# A nanobody against an actinomycete ACT domain-containing protein

The surface covered by this nanobody is a set of strands and adjoining loops on an ACT domain-containing protein from Actinomycetes, where charged and polar side chains lie among hydrophobic ones. No laboratory measurement is involved: structures and outcomes alike are computed.

Target sequence: MGAAFHRVEVSVSDPGEMRSLREHLRRVPGVEVTQIPGTPADGELGVWDVLQVVAAGSGALAVAARSLPAFIRSRRSNVSVTVETTNRTVTITVDNVDDAMPIVEKALDA

Starting nanobody: QVQLVETGGGLVQPGGSLRLSCTASGFTLSQGATTWYRQAPGKQRELVAVITSISGRTNYTDSVRGRFTISRDNTKNMVYLQMNSLKPEDTAVYYCNVPVLSSWGQGTQVTVSS

The two are predicted to dock like this:
């Protein structure tokens, strides 16, 4: 299934929010979320604070991306979420959501 | 069926080098992150290195940083771990893992001994 596989890599500015972000994204139907790497408690989020989000089609990834503003707004402190696609890397903040989201969605072919 | 196979282990003198290879059948390694882990006798399996799938970013546990290099060759569907300046503390079974698959290979033994 080489090219049928769609993916993005997602990270959050506050390492303490990584578990919350992972669980937020896992609620989106049709995506699989894997934390990379999944190191146990001692170094917190391990060597790299990245979630890999995978779906059979770009539609589920677009839904996942559209859920990120709600995650960001729900945090008690200001956090940013970075979405890396094969074409673009976009960092979403509470201040730039209106400008960032069209860019992310276009990069996902939504 | 997805299978992961590690090769390239062996016995080497301190200060020597080895290159480990990870190959997959039934999966294209560029479609997911690849990690190397190692497990010495009586110890927990520990993360050694990671290469991400989209941008190919790499990271390492502190004890190997500067000595080990993870890389991917998409034309051969292989991931490598180049291990330089080997120390006895690097003695372990080395495993490649693709986190999206939750799959492990059988591992390859690296022994660093005079």
């Amino acid at each position: 299934m080489g090219a049928a596989f769609h993916r993005v890599e997602v990270s959050v500015s506050d390492p303490g929010e990584m578990r919350s972000l992972r669980e937020h994204l896992r609620r989106v139907p049709g995506v699989e979320v894997t934390q990379i790497p999944g190191t146990p408690a001692d170094g917190e989020l391990g060597v790299w604070d990245v979630l890999q989000v995978v779906a059979a089609g770009s539609g589920a990834l677009a839904v996942a991306a559209r859920s990120l503003p709600a995650f960001i707004r729900s945090r008690r402190s200001n956090v940013s979420v970075t979405v890396e696609t094969t074409n673009r890397t976009v960092t979403i903040t509470v201040d730039n959501v209106d400008d960032a989201m069209p860019i992310v969605e276009k990069a996902l072919d939504a | 069926q997805v299978q992961l196979v590690e090769t390239g282990g062996g016995l080497v003198q301190p200060g020597g080098s080895l290159r480990l290879s990870c190959t997959a059948s039934g999966f294209t390694l560029s479609q997911g992150a690849t990690t190397w882990y190692r497990q010495a006798p009586g110890k927990q399996r520990e993360l050694v290195a990671v290469i991400t799938s989209i941008s190919g970013r790499t990271n390492y546990t502190d004890s190997v940083r500067g000595r080990f290099t993870i890389s991917r060759d998409n034309t051969k569907n292989m991931v490598y771990l180049q291990m330089n300046s080997l120390k006895p503390e690097d003695t372990a079974v080395y495993y490649c893992n693709v986190p999206v698959l939750s799959s492990w290979g059988q591992g390859t033994q690296v022994t660093v001994s005079s």

Numbering is sequential along each chain, not by an antibody scheme. At the start, the binder's CDR1 hydrogen-bonds to target Arg7 and Gln52, CDR2 meets Arg7 to Glu9, Trp48 and Glu84, and CDR3 rests on Ile36. Every change is made in the binder and compared with the baseline, the best design so far.

## 1. N59R and V100P

The binder is altered by N59R and V100P, and its predicted grip is greatly loosened. Binder Asn59 had packed against target Val47 and Trp48, while Val100 grazed Thr34, Gln52 and Val54. The variant has no reliable pose, so contacts cannot show whether the longer, charged arginine, the rigid proline or their combination is responsible. Both are dropped.

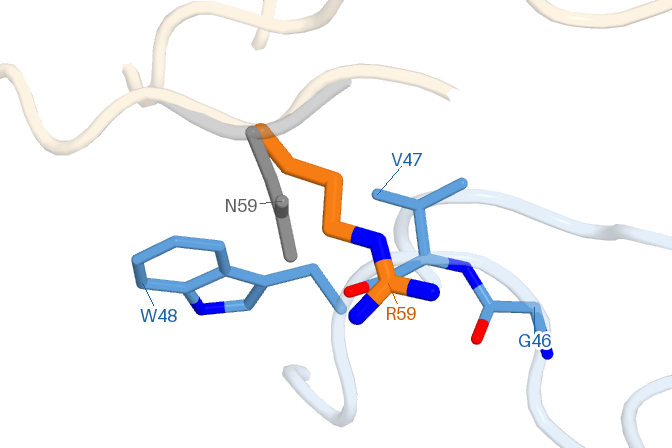
N59R, laid onto the earlier design's pose near target Val47 and Trp48, with the old side chain gray, the new one orange and target residues blue. In every panel, a dashed line is a polar contact in that particular model; the text counts only contacts that most of the models share.

## 2. G32L and P99V

With G32L and P99V, predicted binding holds about steady. In CDR1, Leu32 packs against target Phe5, Gln52 and Val54, where glycine only brushed Gln52. In CDR3, position 99 trades target Ile36 for Thr34. Binder Gln31 loses its backbone hydrogen bond to target Gln52, and Ala33 leaves Ile36, so gains and losses may cancel. The baseline stays.

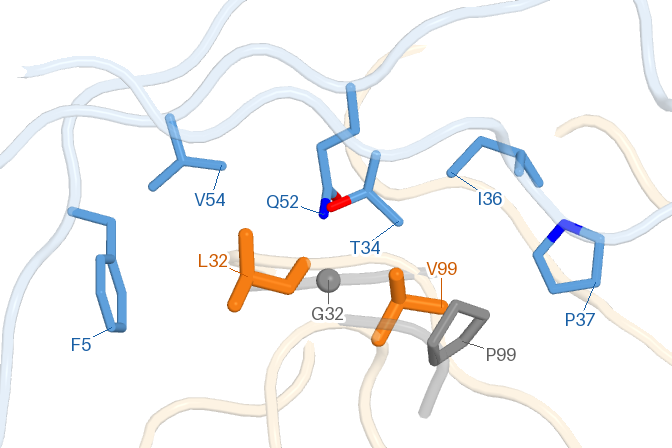
G32L and P99V with target Phe5, Thr34, Ile36, Gln52 and Val54.

## 3. V50D and I54Y

Placed in the baseline, V50D and I54Y shift predicted binding very unfavorably. Binder Ile54 had nestled among target Arg7, Val8, Glu9, Glu84 and Thr85, while binder Val50 lay just within reach of Ile36 and Trp48. No dependable pose remains. Tyrosine may overfill the first site, or aspartate may put an unpaired charge beside the hydrophobic second. Neither is kept.

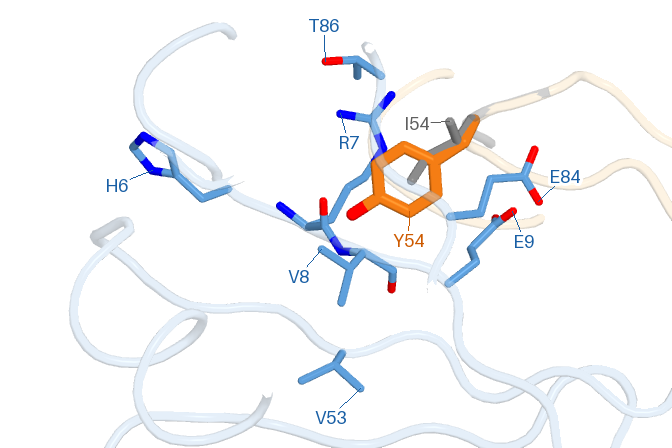
I54Y, laid onto the earlier design's pose, with target Arg7, Val8, Glu9 and Glu84.

## 4. G32N

In this model, G32N appears to leave the binder worse at binding the target. Binder Gly32 had made only glancing contact with target Gln52, and the variant cannot be placed with confidence. A polar amide may be a poor match so near target Val54, though no contacts confirm this. Glycine stays.

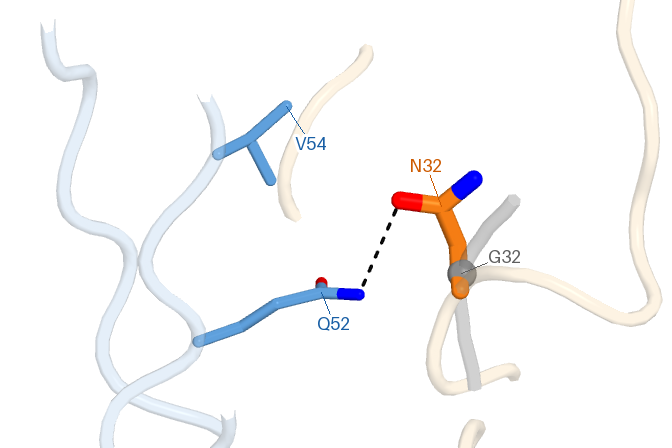
G32N beside target Gln52 and Val54.

## 5. G32L and V100P

The expected effect of G32L and V100P on affinity is beneficial. Binder Leu32 settles against target Gln52 and Val54, and Pro100 against Glu32. Binder Val50 and Thr52 now pack on target Ile36, and Gln31 bonds to the backbone of target Phe5, although some earlier hydrogen bonds disappear. Leucine plausibly fills space that glycine left empty, while proline may stiffen CDR3. Neither can take sole credit, and the pair becomes the baseline.

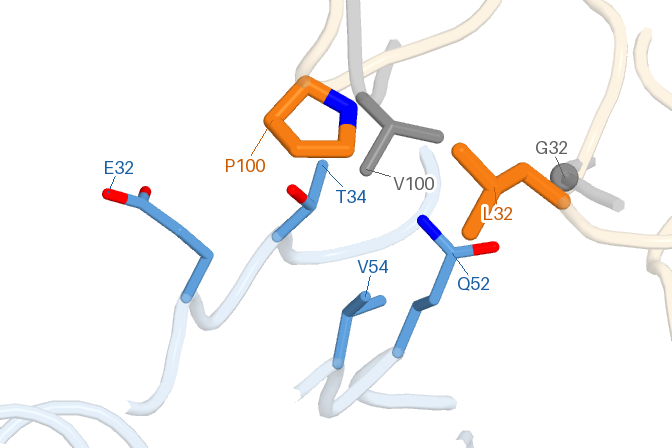
V100P and G32L with target Glu32, Thr34, Gln52 and Val54.

## 6. R57Q

R57Q leaves the binder's predicted grip much as it was. In CDR2, Arg57 had formed a salt bridge with target Glu84, whereas the neutral glutamine lies against Trp48. Binder Thr52 also loses contact with target Ile36. The bridge seems dispensable, perhaps because water competes well for charges at a protein surface. Arginine is retained.

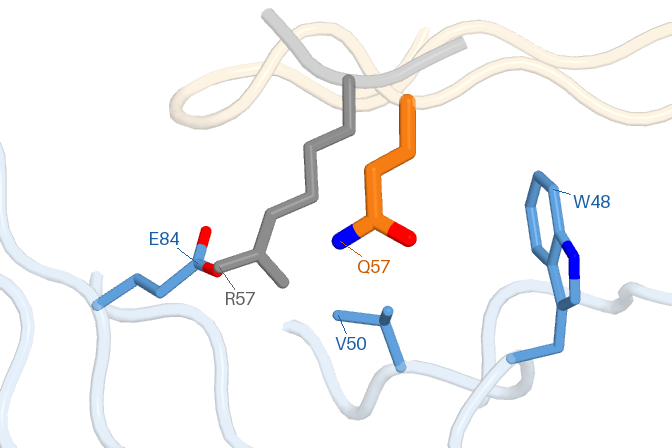
R57Q with target Trp48, Val50 and Glu84.

## 7. T52S and R57H

With T52S and R57H, predicted binding deteriorates. Binder Ser52 hydrogen-bonds to target Glu9 but gives up threonine's packing on Ile36. His57 loses the salt bridge to target Glu84 and only skims target Val50. Since trial 6 tolerated losing both old contacts, they do not explain the decline by themselves. Both changes are discarded.

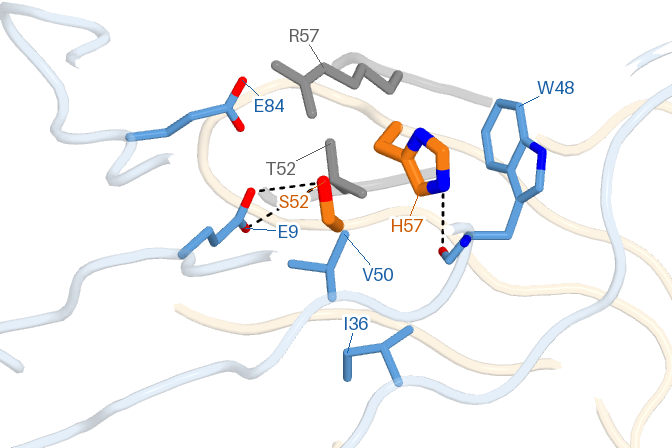
R57H and T52S with target Glu9, Ile36, Val50 and Glu84.

## 8. L32Q and S55G

Introduced into the baseline, L32Q and S55G move predicted binding sharply for the worse, with no credible pose. Binder Leu32 had packed against target Gln52 and Val54, and Ser55 had held target Glu9 through side-chain and backbone hydrogen bonds. Glutamine makes the first site polar, while glycine removes a hydroxyl and frees the CDR2 backbone. Either could be costly, and neither is kept.

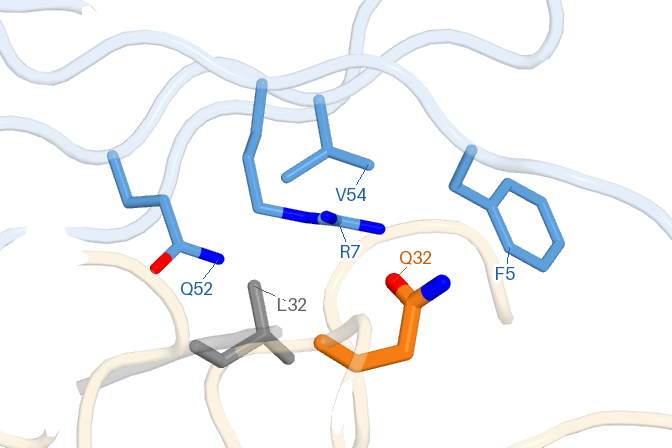
L32Q with target Phe5, Arg7, Gln52 and Val54.

## 9. L32Y and L101I

As modelled, L32Y and L101I make a poorer binder. Tyr32 still meets target Gln52 and Val54, but Ile101 in CDR3 loses leucine's contact with target Phe5. Binder Phe27 and Gln31 also let go of Phe5, and Val50 slips off target Ile36. The larger ring or the altered branching may disturb the cluster around Phe5. The baseline is unchanged.

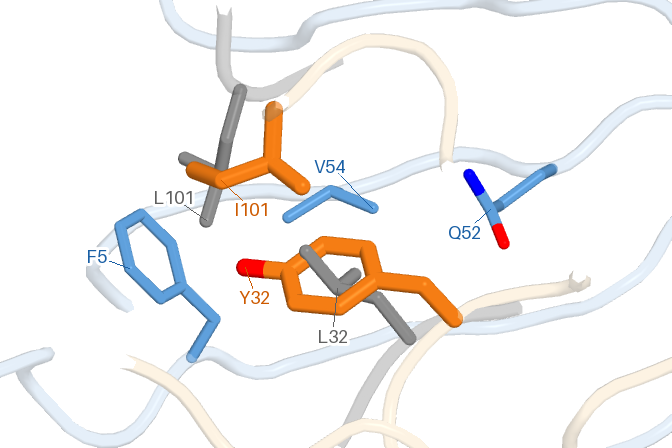
L32Y and L101I with target Phe5, Gln52 and Val54.

## 10. A33H

The predicted effect of A33H on affinity is detrimental. In CDR1, His33 keeps alanine's packing on target Ile36 and its backbone bond to Gln52, adding packing on Thr34 and Gln52 and another hydrogen bond to Gln52. These extra contacts do not explain the loss; crowding or the cost of burying a polar ring might. Alanine stays.

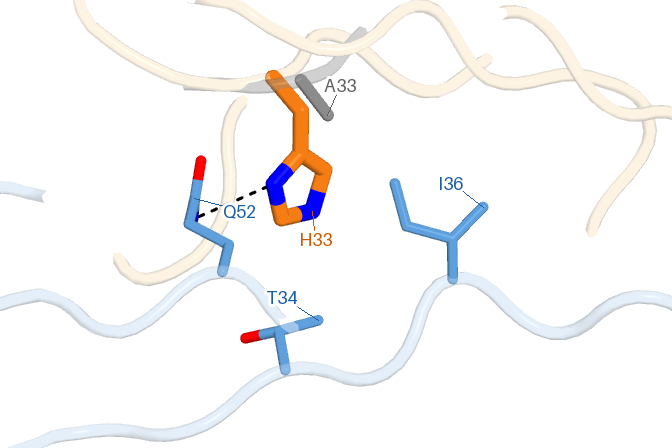
A33H with target Thr34, Ile36 and Gln52.

## 11. Q31L and P99V

Altering the binder by Q31L and P99V tightens its predicted grip. Leu31 replaces a hydrogen bond to the backbone of target Phe5 with packing against that residue, and keeps its backbone bond to Arg7. Val99 retains its backbone bond to target Gln52 and adds packing on Thr34 and Pro37, although binder Leu32 leaves target Val54. Both new side chains seem to cover nonpolar surface, and they enter the baseline together.

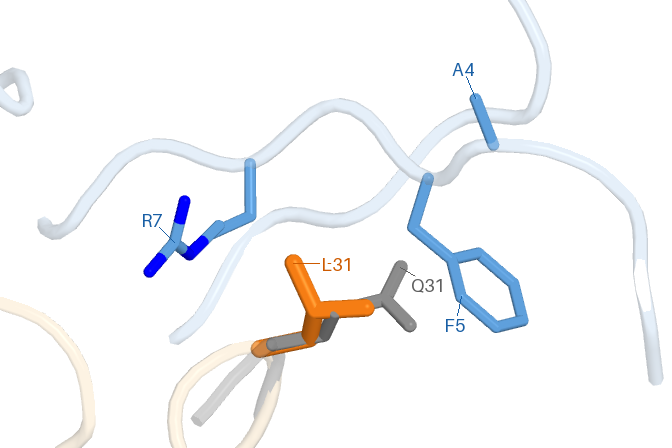
Q31L with target Ala4, Phe5 and Arg7.

## 12. L32N

For L32N, the prediction is that binding deteriorates. Binder Leu32 now only grazes target Gln52 and Val54, whereas asparagine packs on Gln52 and hydrogen-bonds to Arg7. However, binder Ser30 and Ser53 lose their own bonds to Arg7, and Phe27 leaves target Phe5. The amide may compete with existing partners of Arg7. Leucine is kept, and asparagine has now fared worse than both it and glycine.

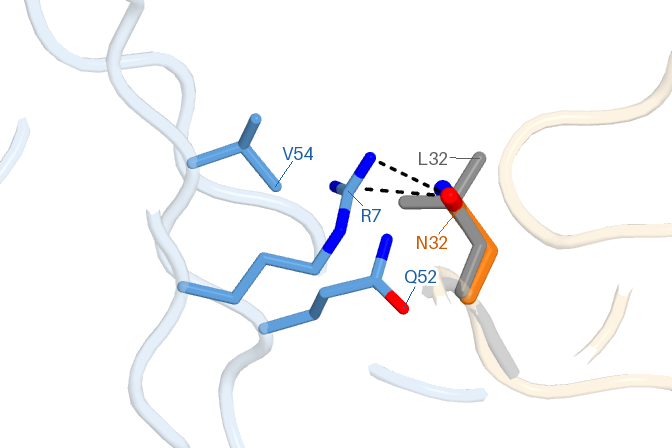
L32N with target Arg7, Gln52 and Val54.

## 13. L31V and R57L

Placed in the baseline, L31V and R57L leave predicted binding about where it was. Binder Val31 still packs on target Phe5, though the backbone bond to Arg7 goes. Leu57 makes no lasting contact, giving up arginine's packing on target Val50 and its bridge to Glu84. A smaller hydrophobic residue apparently serves at 31, and the bridge again looks optional. Neither change is adopted.

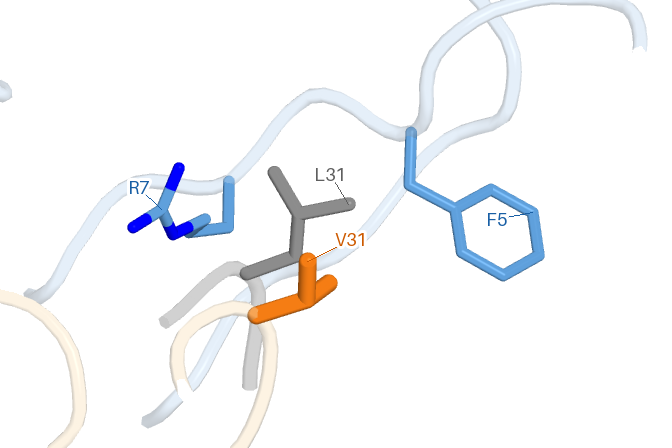
L31V with target Phe5 and Arg7.

## 14. F27H and T52V

In the model, F27H and T52V leave the binder far worse at binding, with no trustworthy pose. Binder Phe27 had packed against target Met1 and Phe5, and Thr52 against Ile36. Histidine may be too polar for the first site, while valine keeps threonine's shape but lacks a hydroxyl that could support CDR2. The effects cannot be separated, and both changes are dropped.

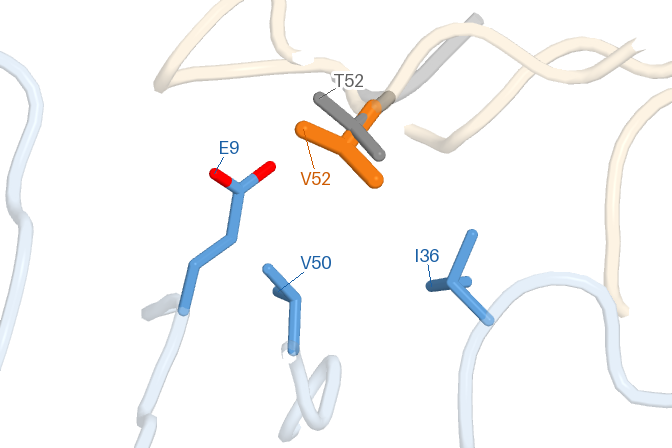
T52V with target Glu9, Ile36 and Val50.

## 15. N59R

The computed effect of N59R on affinity is beneficial. Binder Asn59 had scarcely reached target Gly38 and Thr39. Arginine lies along Gly38, Thr39 and Pro40 and forms a salt bridge with Asp49, while framework Arg65 gains contact with target Ala41. Its length and charge appear to suit this loop, and it joins the baseline. The same change fared badly in trial 1 with V100P, which is also present here, so its value seems to depend on the changes at 31, 32 and 99.

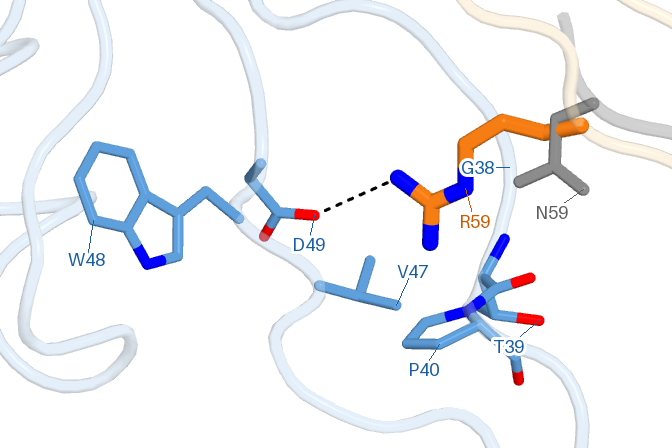
N59R with target Gly38, Thr39, Pro40 and Asp49.

## 16. V50A and V99A

Trimming the binder by V50A and V99A greatly loosens its predicted grip. Binder Ala50 hardly reaches target Ile36, and Ala99 keeps Thr34 and the backbone bond to Gln52 but loses Ile36 and Pro37. Binder Arg59 also loses its bridge to target Asp49, and Arg65 leaves Ala41. New packing by binder residues 32, 33 and 100 does not compensate, suggesting that bulk around Ile36 helps seat the binder. Both valines stay.

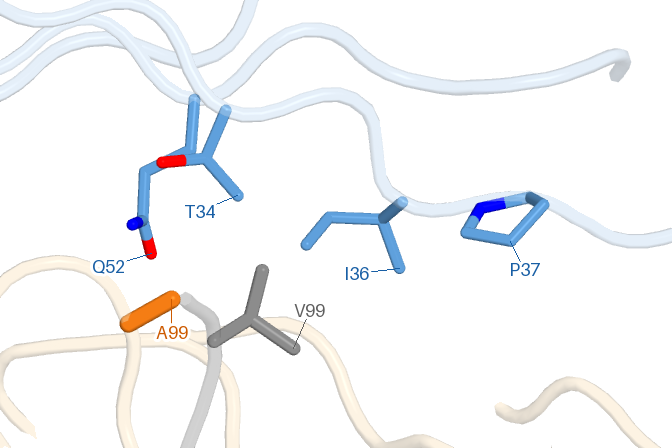
V99A with target Thr34, Ile36, Pro37 and Gln52.

## 17. S53R and P100N

With S53R and P100N, predicted binding deteriorates severely, and no convincing pose emerges. Binder Ser53 had hydrogen-bonded to target Arg7 and, through the backbone, Glu9; Pro100 only lightly touched Glu32, Thr34 and Gln52. Arginine could crowd and repel target Arg7, or asparagine could relax CDR3. Neither is carried forward.

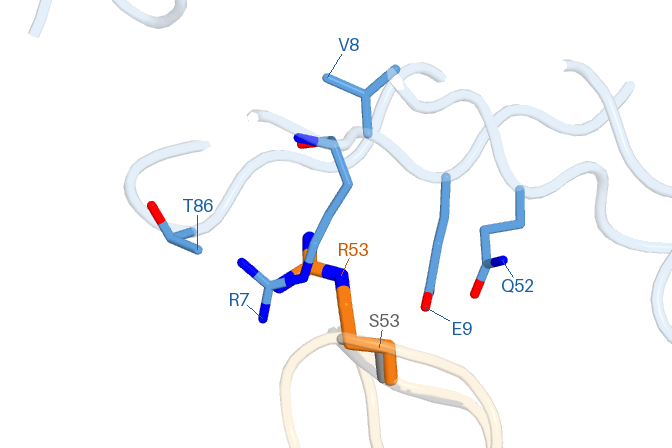
S53R, laid onto the earlier design's pose, with target Arg7, Glu9 and Gln52.

## The final design and what the target favors

The best design is that of trial 15, carrying Q31L, G32L, N59R, P99V and V100P. Its modelled interface is confident, and it is predicted to bind far better than the starting nanobody.

Final sequence: QVQLVETGGGLVQPGGSLRLSCTASGFTLSLLATTWYRQAPGKQRELVAVITSISGRTRYTDSVRGRFTISRDNTKNMVYLQMNSLKPEDTAVYYCNVVPLSSWGQGTQVTVSS

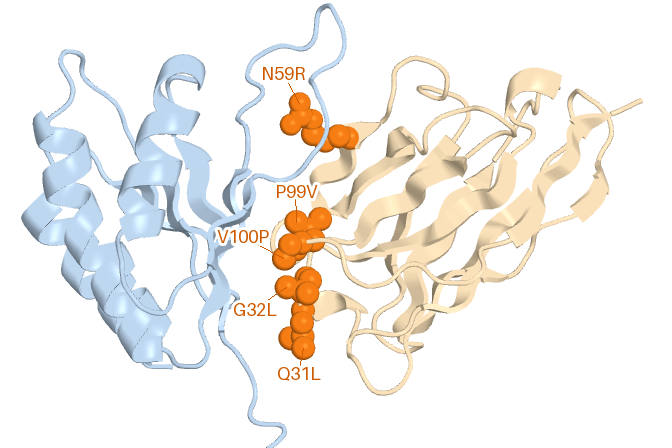
The final complex, with the target pale blue, the binder pale orange and side chains that differ from the start as orange spheres.

The predictions favor hydrophobic cover at two sites. Target Phe5 is met by binder Phe27, Leu31 and Leu32, with valine apparently tolerated at 31. Target Ile36 and Pro37 are covered by binder Leu47, Val50, Thr52 and Val99, with proline next along CDR3 at 100.

Between and beside these sites, they favor keeping the hydrogen bonds from binder Ser30, Leu31 and Ser53 to Ser55 to target Arg7 and Glu9, and from the backbone at binder 33 and 99 to target Gln52. Small side chains at 33, 53 and 55 and isoleucine at 54 fit this arrangement. Once the hydrophobic changes are in place, arginine at 59 is favored for reaching target Asp49, whereas the bridge from 57 to target Glu84 appears expendable.

The clearest things to avoid are asparagine at binder position 32 and histidine at 33, each unfavorable alone despite offering hydrogen bonds. Paired changes argue more tentatively against shrinking the valines at 50 and 99, making 27 or 50 polar, replacing Thr52, or putting bulky residues at 53 and 54.